Target, adenosylmethionine decarboxylase from Candidatus Saccharibacteria: MQDNQNKLSIVDQDSTLRIYNLDLRHKVRGLWDENIPLINHTVIEARGLPDEFLNSSKLLKDACDAFCRDTGLSVVERRIHQFEPIGKTVFYVLEESHLSMHTWPESGYLHMDLVTCTKKEKEPLDVAAIFNRHFQPSHIRYIKLKY

Starting binder, a 126-residue nanobody: QVQLVESGGGLVQPGGSLRLSCAASGSNSKEWLRGWYRQAPGKQRELVAHITTNDNKYYADSVKGRFTISRDNAKNTVYLQMNSLKPEDTAVYYCNELTLDGTSTYTDGYIYYTSWGQGTQVTVSS

The target site combines a helix, running from Pro124 to Arg133, with a strand from Ser138 to Lys146. Numbering is sequential along each chain and follows no antibody scheme. All structures and effects on binding here are computed, not measured. Each mutant is made from, and compared with, the template: the best design so far.

## Mutant 1: Y112F

Q: Is Y112F predicted to be the better binder?

A: No, it is predicted worse. The mutation removes a hydroxyl from CDR3, but neither design docks reliably, so contacts cannot explain the loss.

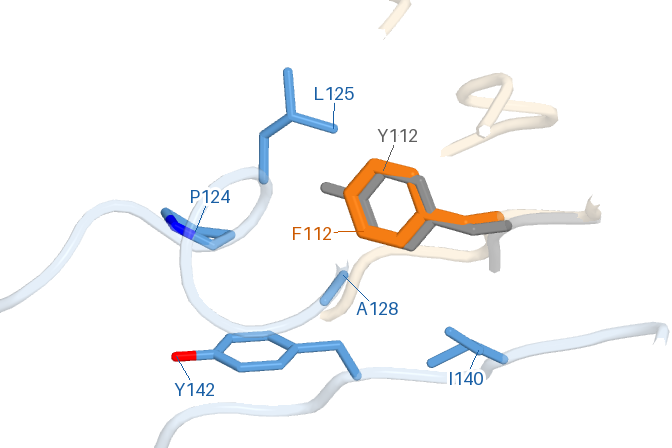
Y112F, with the old side chain gray, the new one orange, and target Pro124, Leu125, Ala128, Ile140 and Tyr142 blue. Here and below, any dashes link polar atoms that lie close in one sampled model; a bond that most other predictions lack is treated as absent in the text.

## Mutant 2: H50E

Q: Does H50E compromise predicted binding?

A: No, it roughly matches the template, which stays. An acid at this CDR2 position leaves the binder's placement uncertain.

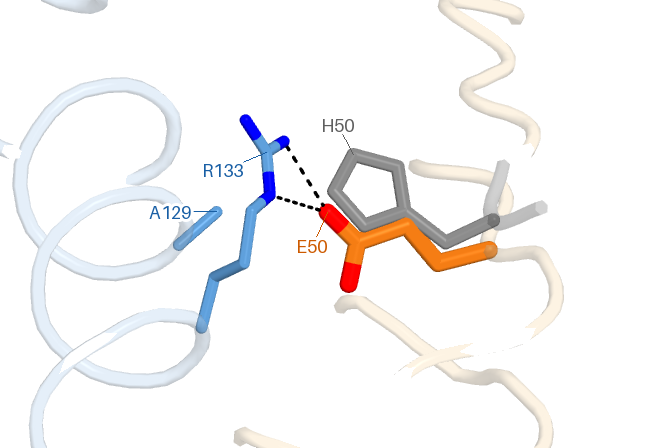
H50E beside target Ala129 and Arg133.

## Mutant 3: Y110P

Q: Does Y110P improve or worsen modelled binding?

A: It worsens it. Proline removes a ring and a backbone NH from CDR3, though without a dependable pose the cause is unclear.

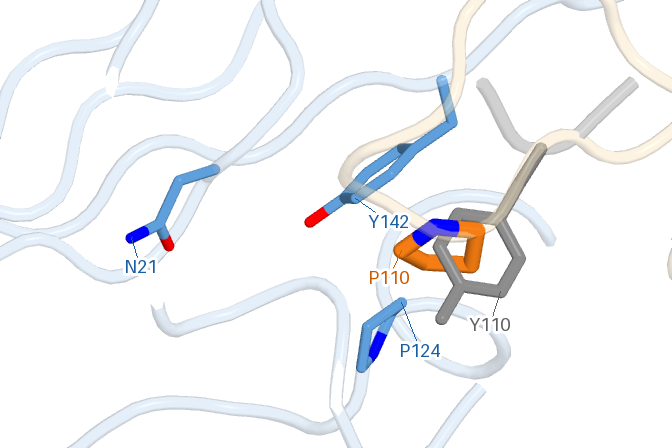
Y110P beside target Asn21, Pro124 and Tyr142.

## Mutant 4: T107G

Q: Compared with the template, has T107G improved predicted binding?

A: No, it is on a par and is not kept. With or without this CDR3 side chain, the binder finds no settled position.

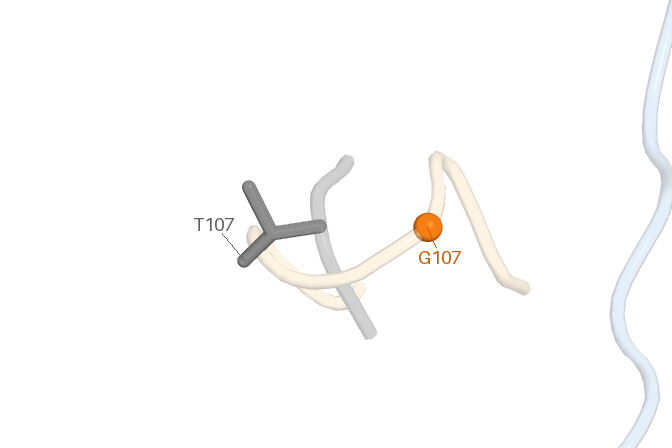
T107G, with the old binder laid onto the new pose.

## Mutant 5: Y58E

Q: Would Y58E be a gain or a loss for predicted binding?

A: A gain, and it becomes the template. The binder now docks convincingly, with Glu58 in CDR2 forming a salt bridge to target Arg133. That charge pairing, unavailable to tyrosine, may help position it on the helix.

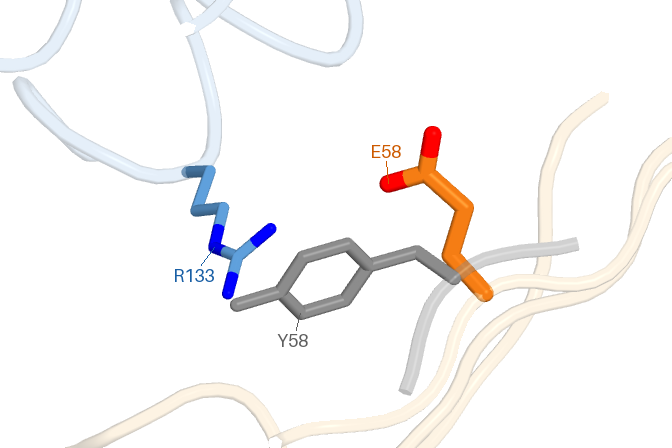
Y58E beside target Arg133.

## Mutant 6: Y110H/T114L

Q: Is Y110H/T114L predicted to be the better binder?

A: No, it is predicted far worse. In the template's CDR3, Tyr110 rests against target Pro124 and Tyr142 and pairs with the latter's backbone. Binder Thr114 hydrogen-bonds to the backbone of target Pro137 and Ser138.

The mutant loses any reliable pose. Histidine is smaller and more polar than tyrosine, and leucine lacks threonine's hydroxyl, so either mutation could be responsible.

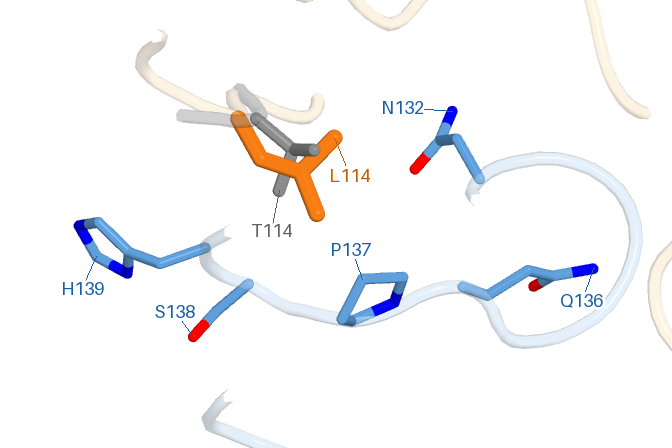
T114L, laid onto the earlier pose, beside target Asn132, Pro137 and Ser138.

## Mutant 7: D108N/G109D

Q: Does D108N/G109D compromise predicted binding?

A: No, it is an improvement, and both CDR3 mutations are kept. Binder Asp108 has no consistent partner, whereas Asn108 lies against target Lys144 and bonds with it backbone to backbone. Binder Gly109 only grazes target Tyr142, whereas Asp109 forms a salt bridge with target Arg141.

A longer grip on the strand plausibly outweighs contacts lost by binder Arg45 and Tyr112, but neither mutation can be credited alone.

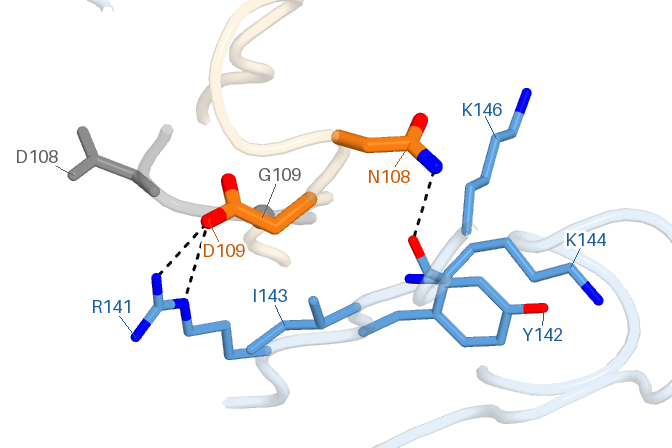
D108N/G109D beside target Arg141 and Lys144, with the old binder laid onto the new pose.

## Mutant 8: Y112F

Q: Does Y112F improve or worsen this template's modelled binding?

A: It improves it and is carried forward. Binder Tyr112 hydrogen-bonds to the backbone of target Leu125. Phe112 gives that up but keeps its packing with target Leu125 and Ala128 and its backbone bond to Ile140, and adds packing against target Pro124 and Ile140. Contacts elsewhere shift too, with binder Arg45 regaining its bond to target Gln136.

This nonpolar patch seems to suit a bare ring. The same mutation hurts the starting design, so its value apparently depends on the mutations kept since.

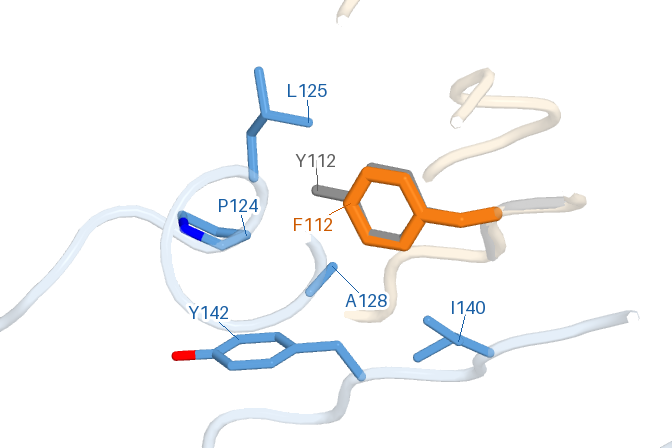
Y112F among target Pro124, Leu125, Ala128, Ile140 and Tyr142.

## Mutant 9: L33G

Q: Compared with the template, has L33G improved predicted binding?

A: No, it has declined sharply. Leu33 in CDR1 covers target Ala129, while glycine makes no lasting contact, and binder Phe112 leaves target Pro124. New contacts elsewhere do not compensate, suggesting that the helix needs a nonpolar partner here.

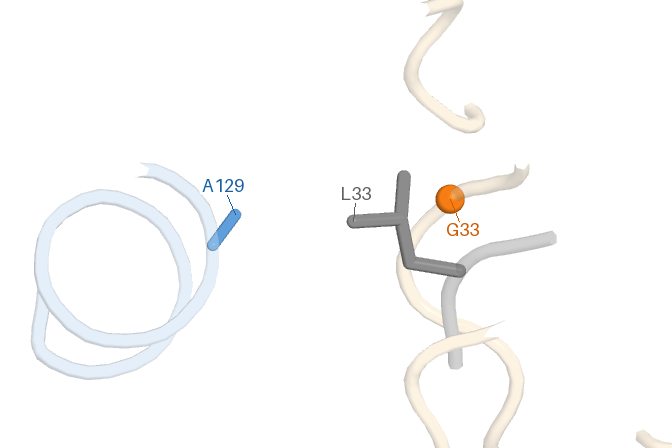
L33G beside target Ala129.

## Mutant 10: W32F

Q: Would W32F be a gain or a loss for predicted binding?

A: Neither, so Trp32 stays in CDR1. Both rings merely brush target Leu125, which probably explains why the smaller one serves equally well.

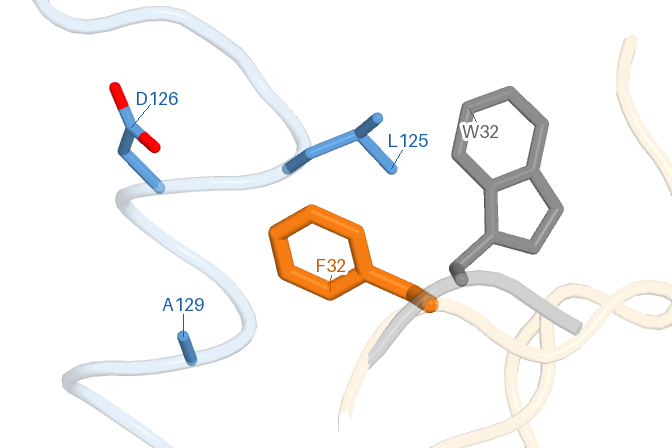
W32F beside target Leu125, Asp126 and Ala129.

## Mutant 11: Y110G

Q: Is Y110G predicted to be the better binder?

A: No, it is predicted far worse, and the docking becomes uncertain. Glycine removes the ring that lies against target Pro124 and Tyr142, and its flexibility may also loosen CDR3's pairing with the strand.

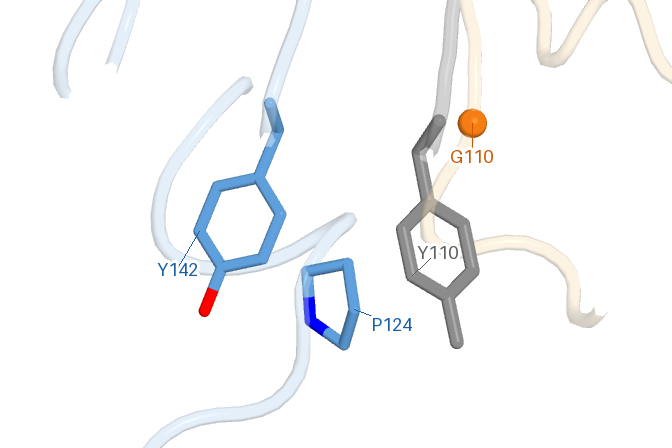
Y110G, laid onto the earlier pose, beside target Pro124 and Tyr142.

## Mutant 12: N108W

Q: Does N108W compromise predicted binding?

A: Yes, severely. Binder Asn108 holds target Lys144 by packing and a backbone bond, while the mutant cannot be placed with confidence. A bulky indole may be hard to fit beside the strand.

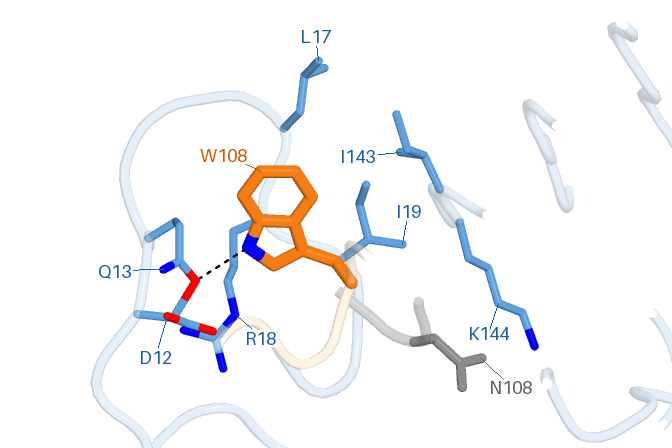
N108W near target Arg18, Ile19, Ile143 and Lys144.

## Mutant 13: Y110V

Q: Does Y110V improve or worsen modelled binding?

A: It worsens it greatly. Binder Val110 keeps the backbone bond to target Tyr142 but loses the packing against that residue and Pro124. Binder Asn108 also loses its backbone bond, and Phe112 its contact with target Pro124, despite gains elsewhere. Backbone pairing alone seems insufficient without the ring's reach.

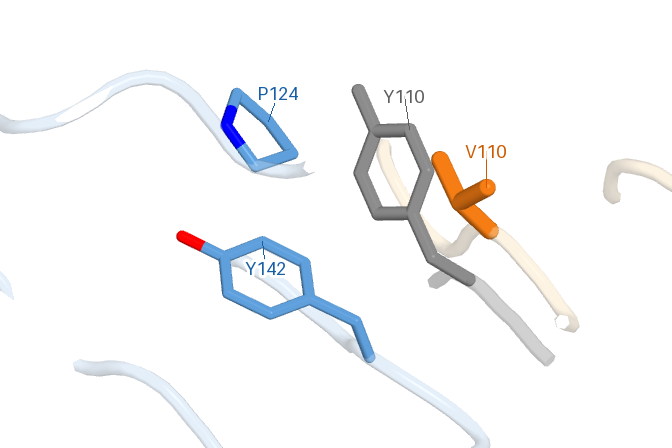
Y110V beside target Pro124 and Tyr142.

## Mutant 14: N108Y

Q: Compared with the template, has N108Y improved predicted binding?

A: No, it has fallen steeply. Binder Tyr108 retains both the packing and the backbone bond with target Lys144, and binder Tyr37 even gains a hydrogen bond to target Asn132. The contacts do not explain this loss.

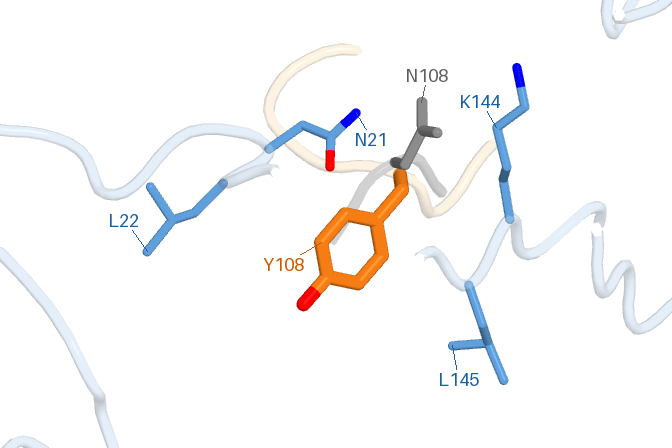
N108Y near target Asn21, Leu22, Lys144 and Leu145.

## Mutant 15: L33V

Q: Would L33V be a gain or a loss for predicted binding?

A: A gain, and it joins the template. Binder Leu33 meets only target Ala129, while Val33 also meets Leu125. Binder Leu98 picks up target Asn132 as well. The shorter, branched side chain may sit more snugly on the helix. Binder Glu58 loses its salt bridge to target Arg133, so that pairing appears dispensable by now.

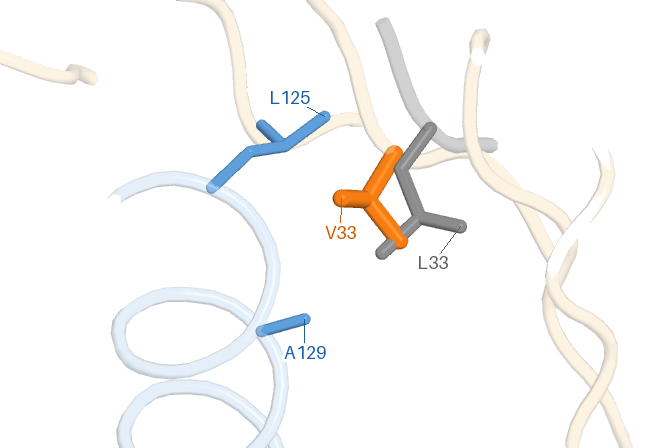
L33V beside target Leu125 and Ala129.

## Mutant 16: Y59Q

Q: Is Y59Q predicted to be the better binder?

A: No, it is predicted comparable and is not kept. Tyr59 in CDR2 scarcely reaches target Arg133, and glutamine has no regular partner, so little seems to be at stake.

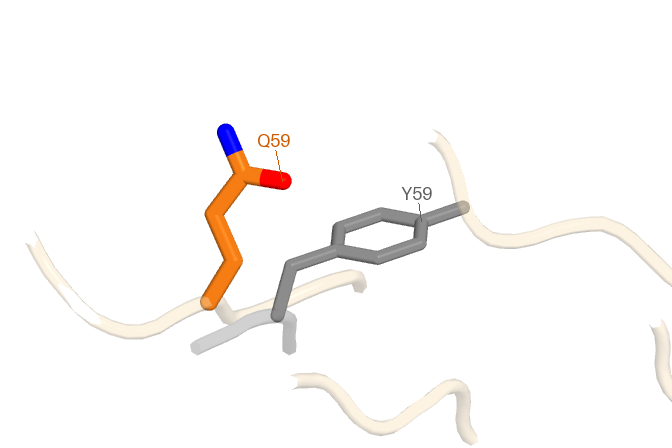
Y59Q in close-up.

## Mutant 17: D109T/T114N

Q: Does D109T/T114N compromise predicted binding?

A: No, it about matches the template, which stays. Binder Thr109 loses the salt bridge but still lies against target Arg141 and adds Ile143. Binder Asn114 keeps bonds to the backbone of target Pro137 and Ser138 and gains one to Asn132. Both mutations may be neutral, or their effects may cancel.

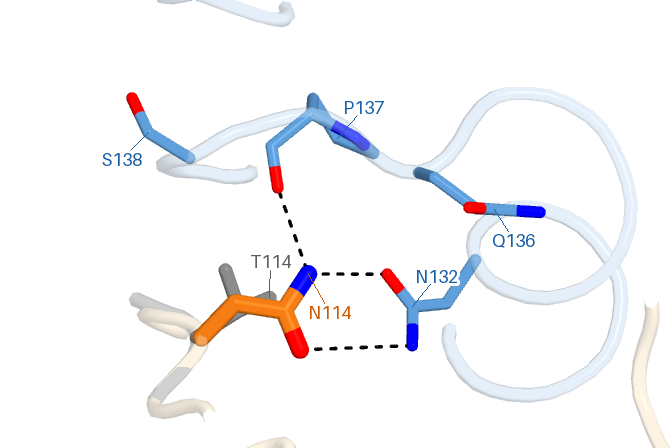
T114N beside target Asn132, Gln136, Pro137 and Ser138.

## Mutant 18: N108L

Q: Does N108L improve or worsen modelled binding?

A: It makes it much worse. Leucine preserves the packing and backbone pairing with target Lys144, but loses a further hydrogen bond that binder Asn108 makes to that backbone in this template. Together with the tryptophan and tyrosine mutants, this suggests a need for a compact polar side chain, though that bond alone cannot explain all three.

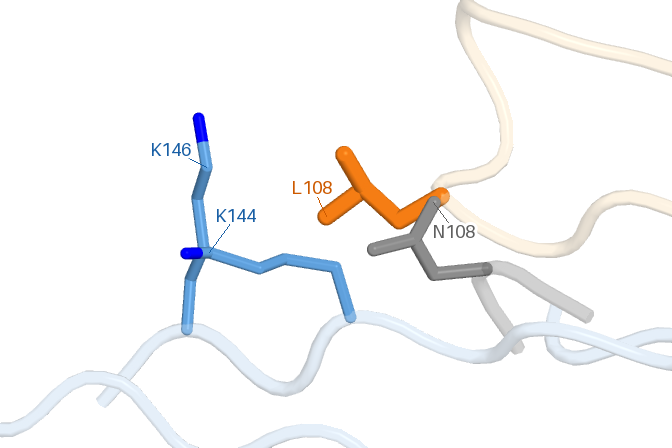
N108L beside target Lys144 and Lys146.

## What the predictions favor

The best design is mutant 15, carrying L33V/Y58E/D108N/G109D/Y112F. It has a confidently modelled interface and is predicted to bind far better than the start.

Final sequence: QVQLVESGGGLVQPGGSLRLSCAASGSNSKEWVRGWYRQAPGKQRELVAHITTNDNKEYADSVKGRFTISRDNAKNTVYLQMNSLKPEDTAVYYCNELTLDGTSTYTNDYIFYTSWGQGTQVTVSS

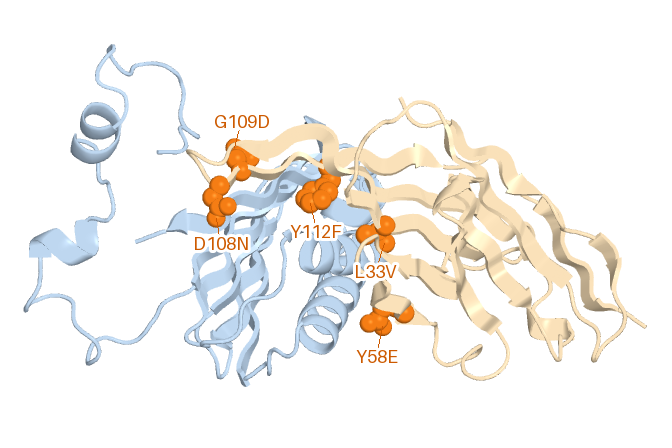
The final complex, target pale blue and binder pale orange, with side chains that differ from the start as orange spheres.

The predictions favor a CDR3 that runs along the target strand, pairing the backbones of binder positions 108, 110, 112 and 114 with target Lys144, Tyr142, Ile140 and Ser138, respectively. On the binder, they favor a compact amide at 108, tyrosine's broad ring at 110 and, once the pose is established, phenylalanine at 112. Asp109 and Thr114 supply polar contacts, though threonine and asparagine together do about as well.

Against the target helix, they favor a small branched hydrophobe, valine, at binder position 33. Glutamate at 58 helps early, although its salt bridge does not persist, and peripheral positions 32 and 59 tolerate the mutations tried. The changes to avoid in the binder are glycine at 33, loss of the ring at 110, and aromatic or bulky nonpolar side chains at 108.